# A minibinder against a DUF4326 domain-containing protein

## The starting interface

The starting design was a 65-residue minibinder against a DUF4326 domain-containing protein from Actinomycetes.

Starting design: HLSKEERRETALEFQRLHHRAVAKLLGAEDEREFREAKRKIAEASEAYRNGEVEEFERLFREVLQ

Target: MADREPKRIRRERTKGYKLPEGAVCVDRTTRWGNPFRVGDPCPSSVLNVAIGGTPLARQGVVEDRKHAVELFSYWLMAEVPYTSVDIRRDLAGRDLACWCPLPEPGEADWCHAALLLILANGEPDA

Here is the predicted structure of the unmutated complex.
Amino acid sequence: MADREPKRIRRERTKGYKLPEGAVCVDRTTRWGNPFRVGDPCPSSVLNVAIGGTPLARQGVVEDRKHAVELFSYWLMAEVPYTSVDIRRDLAGRDLACWCPLPEPGEADWCHAALLLILANGEPDA
Amino acid sequence: HLSKEERRETALEFQRLHHRAVAKLLGAEDEREFREAKRKIAEASEAYRNGEVEEFERLFREVLQ
Repeated sequence: MADREPKRIRRERTKGYKLPEGAVCVDRTTRWGNPFRVGDPCPSSVLNVAIGGTPLARQGVVEDRKHAVELFSYWLMAEVPYTSVDIRRDLAGRDLACWCPLPEPGEADWCHAALLLILANGEPDA
Repeated sequence: HLSKEERRETALEFQRLHHRAVAKLLGAEDEREFREAKRKIAEASEAYRNGEVEEFERLFREVLQ
């Protein structure tokens, strides 16, 4: 079978929904989940310390999905809940499923799964 | 003011650079380089929020070099 690029897919909430074979769920029920949700309090004091006090970790709430993805990336870098070796071992070559809406064509996918795809499958540098 | 299309393209470029920079950082072994890269990624994100396109591109370029 020709290798196709792994992609981010959306889980459906309908009864009987089955995750496609080979896909991995990266929602908050798994270790791969994004602990930062839009509208939740932003835990700025810990993130500020962990990332050197940068203003990215503003006080208040998680403002939007882009902010949630940024916080996810800083959480990975600061807390190191798993390594790049772990990500590649478990996620490389697999579609990643999440509850986030899919972006409109031509728009950025502000879901942490988009970052995990890059981490798992290598830099799209060439 | 940026057009809707220009904002869309800027967001895609920011995300592409951001994700590549994070990927490189998670592979880094030098603690000093690691800390400096983390700071630059955070500053690039702030630059993007402030509409400073050249600044976030510069910061990511430094991380990716």

All structures were predicted, and every outcome came from comparing computed interfaces rather than from measurement.

The binder lay on the target with two helices. Helix 1 ran from the target's Gly106 to Trp110 loop, past Ser73 and Leu115, to Met77. Helix 2 rested against the target's Tyr74 and reached a charged patch formed by Arg58, Lys66 and Glu70. Each variant was made from the best design so far and compared with it.

## The contact faces of the two helices

The first variant changed the binder's Leu25 to Phe and Arg49 to Val. Leu25, in helix 1, had rested on the target's Met77. Arg49, in helix 2, had touched the target's Leu56 and Arg58 and formed a salt bridge with Glu70, close to the like charges of Arg58 and Lys66. The outcome was a large loss of predicted binding. The variant could not be placed reliably on the target. Crowding at Met77 or removal of the salt bridge could have been responsible.

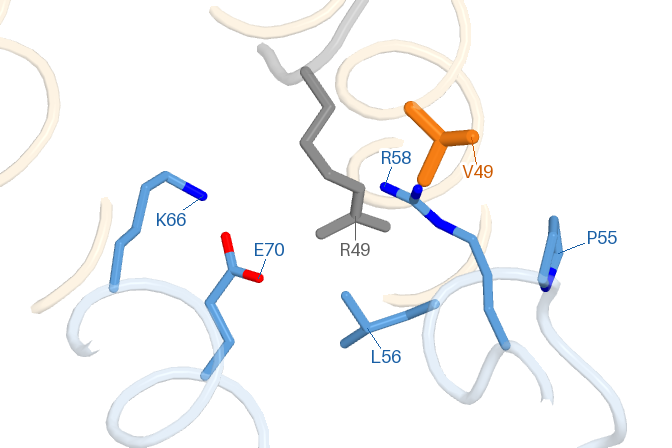
Arg49 to Val, overlaid on the earlier pose, with the old side chain gray, the new one orange and target residues, including Arg58, Lys66 and Glu70, blue. Dashes in these pictures mark polar contacts in a single prediction; the description keeps to bonds found in a majority of the models.

Ala11 to Phe enlarged a helix 1 residue that had grazed the target's Ala108 and Trp110. In the model, this appeared to leave the binder far worse at binding. No dependable complex emerged, perhaps because a ring could not fit beside the target loop.

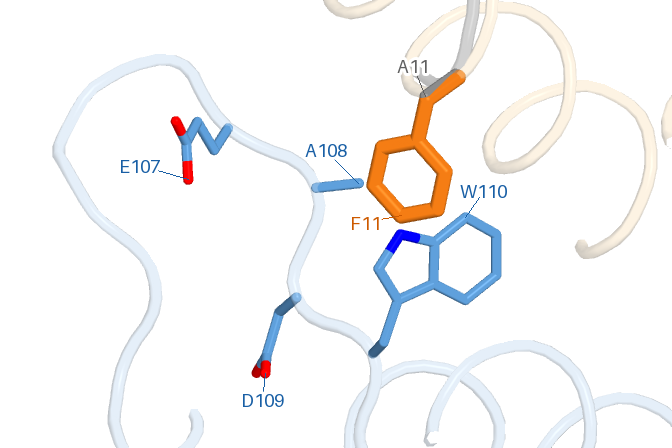
Ala11 to Phe, overlaid on the earlier pose, near the target's Ala108 and Trp110.

Lys38 to Val and Ala42 to Thr came together in helix 2. Lys38 had hydrogen-bonded to the backbone of the target's Ala50 and touched Met77. Ala42 had sat against the target's Thr54 and Tyr74, its backbone hydrogen-bonded to the latter. Predicted engagement of the target waned sharply, and the binder's placement became uncertain. Both new residues are beta-branched, a shape that helices accommodate poorly, but neither could be blamed individually.

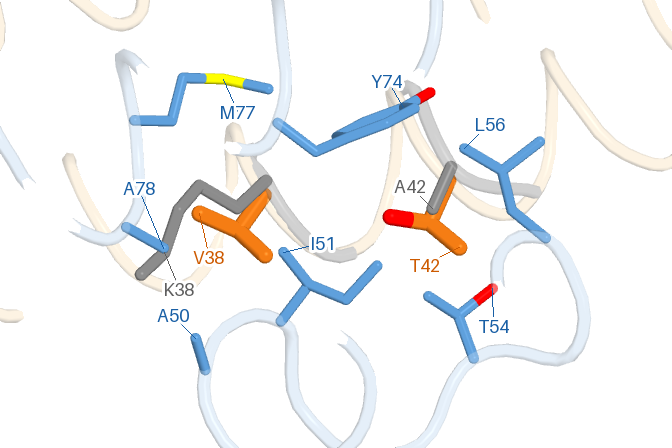
Lys38 to Val and Ala42 to Thr, overlaid on the earlier pose, near the target's Ala50, Thr54, Tyr74 and Met77.

His18 to Trp, in helix 1, was paired with Phe34 to Tyr, in helix 2. His18 had hydrogen-bonded to the target's Ser73, while Phe34 had only brushed Met77. Modelled binding was diminished. Trp18 spread over the target's Val69, Glu70, Ser73 and Leu115 without the hydrogen bond, and Tyr34 settled against Met77, which the binder's Lys38 no longer touched. The added bulk may not have compensated for the lost polar contact.

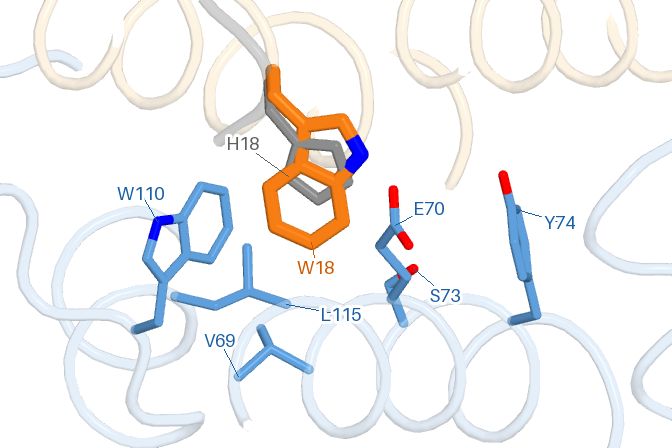
His18 to Trp, with the target's Val69, Glu70, Ser73 and Leu115.

Leu12 to Gln altered a helix 1 residue that had leaned on the target's Glu107 and Ala108. The result was a steep loss of computed binding, with no trustworthy bound arrangement. Leucine probably shielded nonpolar parts of this loop in a way that a polar amide could not.

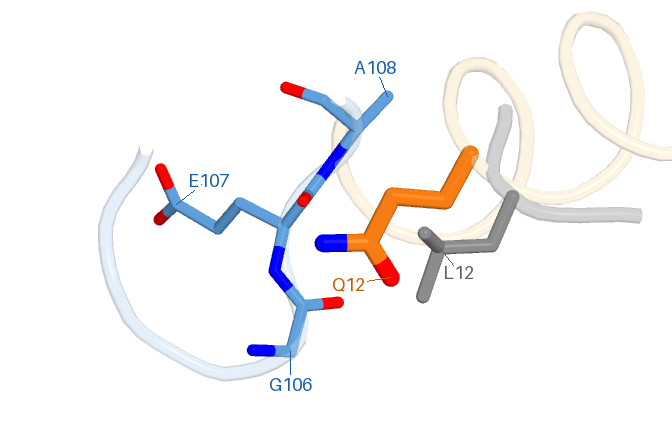
Leu12 to Gln, with the target's Gly106, Glu107 and Ala108.

## Around the target's Lys66, Tyr74 and Trp110

Ser45 to Tyr replaced a helix 2 residue that had hydrogen-bonded to the target's Tyr74. The substitution appeared to make the modelled binder much worse at binding. Its position on the target was unresolved, and a likely explanation is that tyrosine needed more room than this site offered. The starting design remained the best design so far.

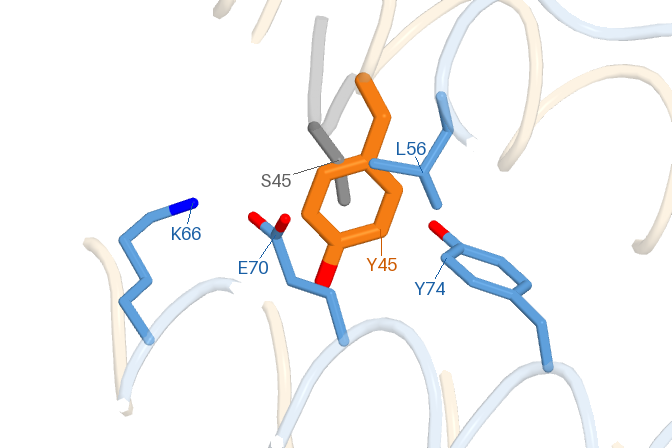
Ser45 to Tyr, overlaid on the earlier pose, near the target's Leu56, Lys66, Glu70 and Tyr74.

Tyr48 to His, one turn further along helix 2, exchanged a ring that had lain against the target's Lys66. Predicted engagement intensified greatly. His48 kept that packing and added a hydrogen bond to Lys66, while the binder's Val22 gained contact with the target's Met77. A neutral histidine can accept a hydrogen bond from lysine, and its smaller ring may also have let the binder seat better. This variant became the best design so far.

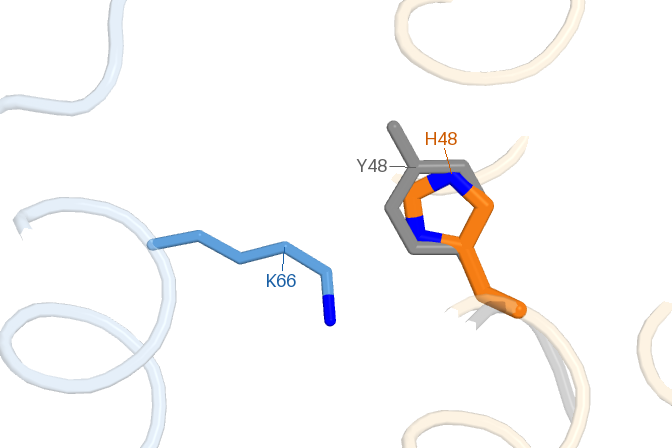
Tyr48 to His, with the target's Lys66.

Gln15 to Phe was then combined with His48 to Glu. Gln15, in helix 1, had hydrogen-bonded to the backbone of the target's Asp109 and touched Trp110, and His48 had held Lys66. Expected binding was severely diminished, leaving no reliable structure to inspect. Phenylalanine cannot make the glutamine's hydrogen bond, and glutamate, although opposite in charge to lysine, lacks the histidine's ring. Either change could have mattered, and neither was kept.

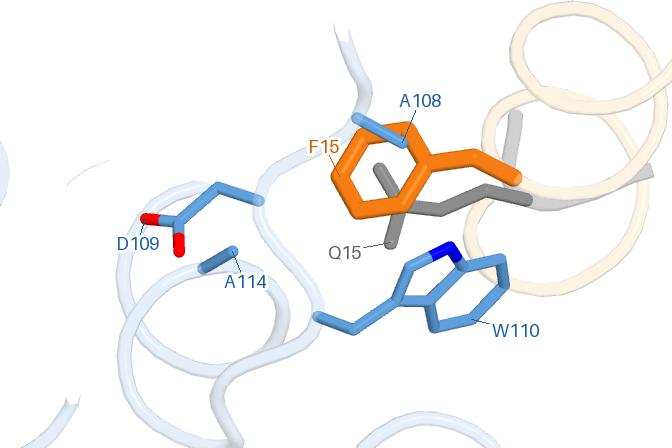
Gln15 to Phe, with the target's Asp109 and Trp110.

## The Met77 and Tyr74 patch and the periphery

The next variant carried Val22 to Thr in helix 1 and Phe34 to Leu in helix 2. In the best design so far, Val22 had contacted the target's Ser73, Met77 and Leu115, and Phe34 had rested on Met77. The outcome was a gain in predicted binding. Thr22 stayed against Ser73 and Leu115, and Leu34 only skimmed Met77. Elsewhere, the binder's His18 and Lys38 gained packing on the target's Glu70 and Tyr74, respectively. Less crowding around Met77 may have let the helices settle, though the credit could not be divided. Both substitutions were carried forward with His48.

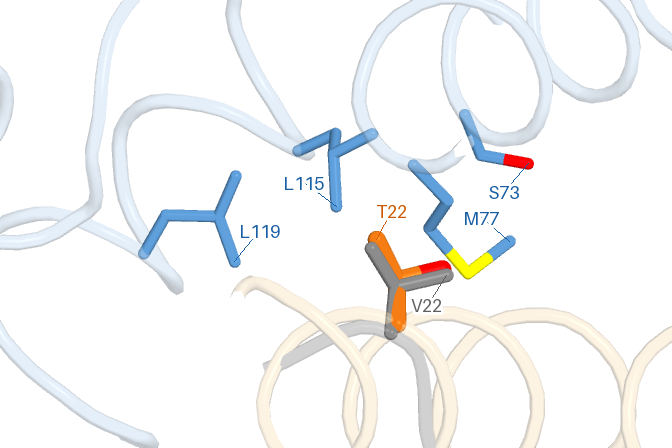
Val22 to Thr, with the target's Ser73, Met77 and Leu115.

Ala28 to Met, in the binder's connecting loop, and Asn50 to Arg, in helix 2, changed residues with no lasting hold on the target. Modelled engagement persisted essentially unchanged, and the pair was not kept. Neither new side chain found a steady partner, which probably explains the result. Small shifts brought the binder's Arg49 against the target's Lys66, while the binder's Leu26 left the target's Ser84 and Ala42 lost its backbone hydrogen bond to the target's Tyr74.

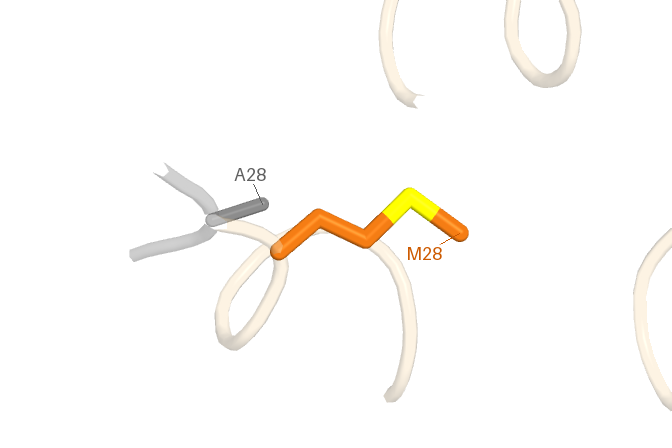
Ala28 to Met, with no target residue near enough to draw.

Ala42 to Pro changed the helix 2 residue that had touched the target's Thr54 and bonded through its backbone to Tyr74. In the model, this left the binder worse at binding. Pro42 touched both residues but lacked the hydrogen bond, and the binder's His48 lost its bond to the target's Lys66. Proline may have disturbed the helix enough to shift its neighbours.

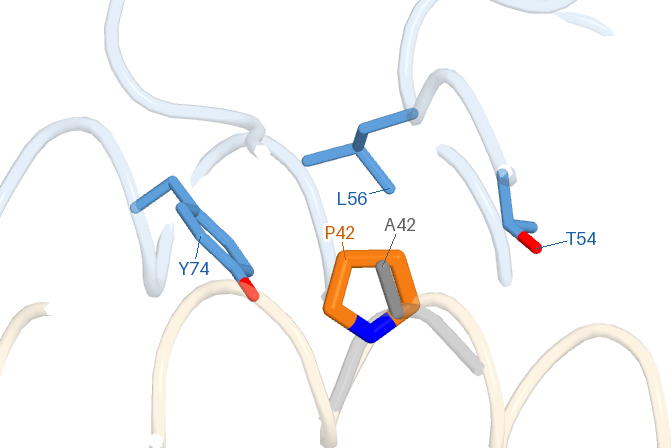
Ala42 to Pro, with the target's Thr54, Leu56 and Tyr74.

Ala42 to Pro recurred alongside Leu2 to Met, near the binder's N-terminus. Ala42 had the same partners as before, and Leu2 had none. Predicted engagement held roughly steady, and the variant was not adopted. Pro42 now lay against the target's Leu56 and Tyr74, while Met2 stayed off the interface. The binder's His48 kept its hydrogen bond, which may have mattered, but the contacts did not explain why proline sat differently this time.

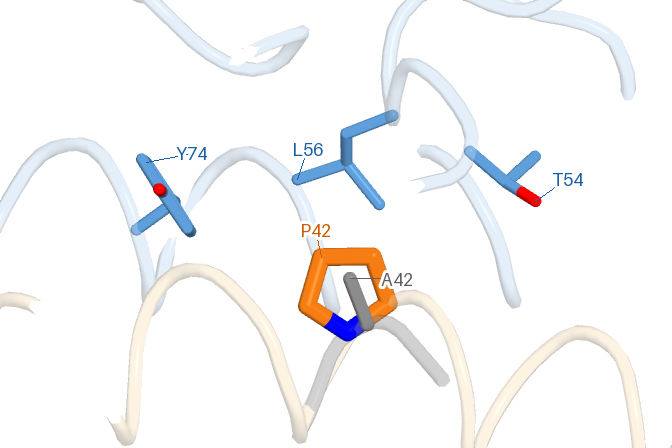
Ala42 to Pro in the paired variant, with the target's Thr54, Leu56 and Tyr74.

## Along the binder's helix 1

Lys24 to Arg exchanged one positive residue for another at a position without stable target contacts. Computed binding was preserved at about the same level. Arg24 also found no partner, a likely reason for the lack of effect, although the binder's Arg49 gained contact with the target's Arg58. Lys24 was retained.

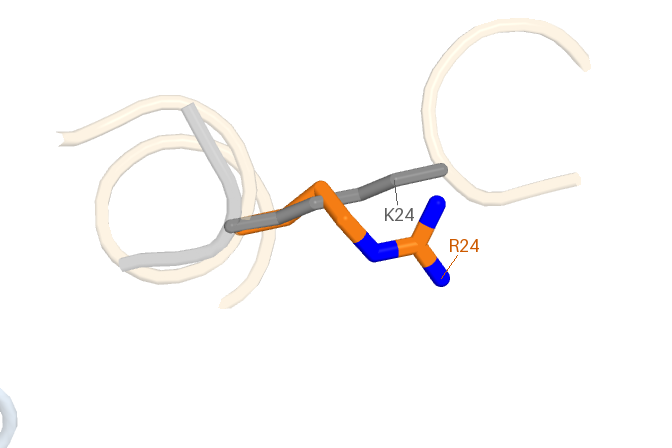
Lys24 to Arg, with no target residue near enough to draw.

His19 to Phe changed a residue lying on the target's Leu115 and Ile118. The outcome was no real change in predicted binding. Phe19 kept these neighbours and also reached the target's Val69 and Ala114. This nonpolar patch seemed to accept either ring without rewarding the wider contact, and His19 stayed.

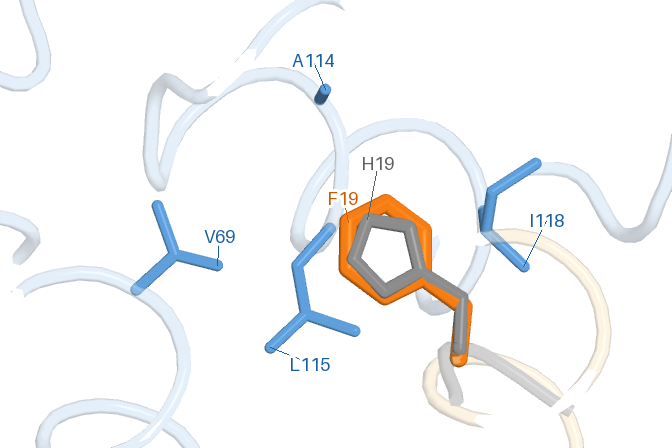
His19 to Phe, with the target's Val69, Ala114, Leu115 and Ile118.

Leu25 to Ala shortened a side chain that had covered the target's Met77. The modelled binder appeared worse at binding. Ala25 scarcely reached Met77, and packing shifted elsewhere: the binder's Leu12, Ile41 and Ala42 gained target contacts, while His18, Leu26 and Lys38 lost some. Leucine's length was probably needed to meet the nonpolar methionine.

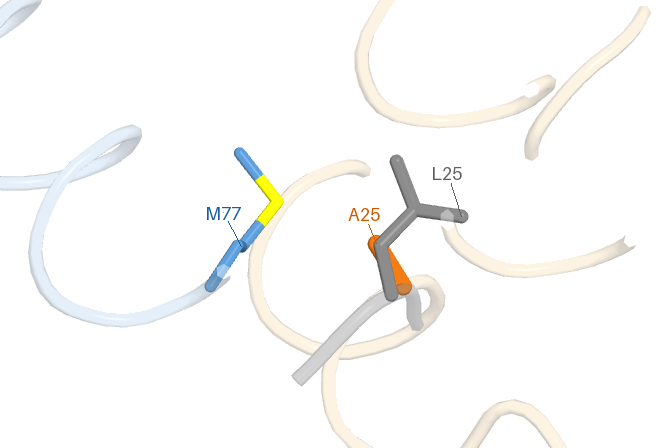
Leu25 to Ala, with the target's Met77.

Arg16 to Glu was combined with Lys24 to Arg. Arg16 had formed a salt bridge with the target's Glu123, whereas Lys24 had no regular partner. Predicted engagement waned. Neither new residue made steady contact with the target. Because Lys24 to Arg alone had changed little, the likely cause was the charge reversal at position 16, which removed the salt bridge.

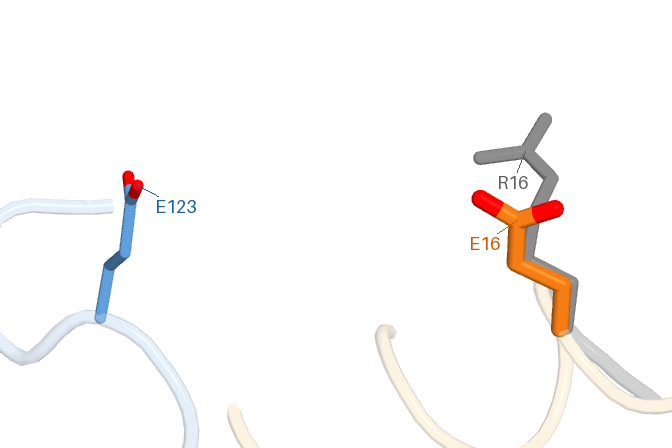
Arg16 to Glu, with the target's Glu123.

## The whole interface

The best design overall carried Val22 to Thr, Phe34 to Leu and Tyr48 to His. It was predicted to bind far better than the starting design, with a confidently modelled interface.

Final design: HLSKEERRETALEFQRLHHRATAKLLGAEDERELREAKRKIAEASEAHRNGEVEEFERLFREVLQ

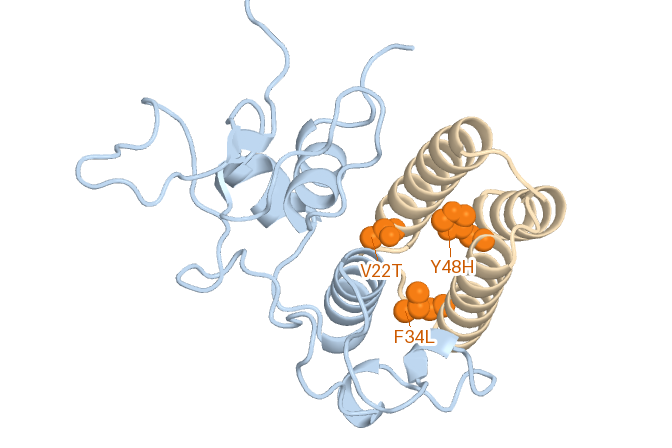
The final complex, with the target pale blue, the binder pale orange and the changed side chains Thr22, Leu34 and His48 as orange spheres.

On the binder's helix 2, the predictions favored compact polar residues facing the target's Lys66 and Glu70. His48 hydrogen-bonded to Lys66, and in the final design Ser45 bonded to both. The binder's small Ala42 and long Lys38 held the region around the target's Tyr74.

On helix 1, they favored a small Ala11 and a nonpolar Leu12 beside the target loop. They also favored hydrogen-bonding side chains at Gln15 and His18, facing the target's Asp109 backbone and Ser73, and a positive Arg16 opposite its Glu123. Moderately sized residues suited the area around the target's Met77, namely Leu25 and the pairing of Thr22 with Leu34. Position 19 accepted histidine or phenylalanine. The evidence for binder positions 15, 18, 22, 34 and 38 came only from paired substitutions.

The predictions argued against large rings at binder positions 11 and 45, a polar amide at 12, a negative charge at 16 and a shortened side chain at 25. Proline at 42 was neutral at best, and neither extra contacts alone nor substitutions away from the interface were enough to improve predicted binding.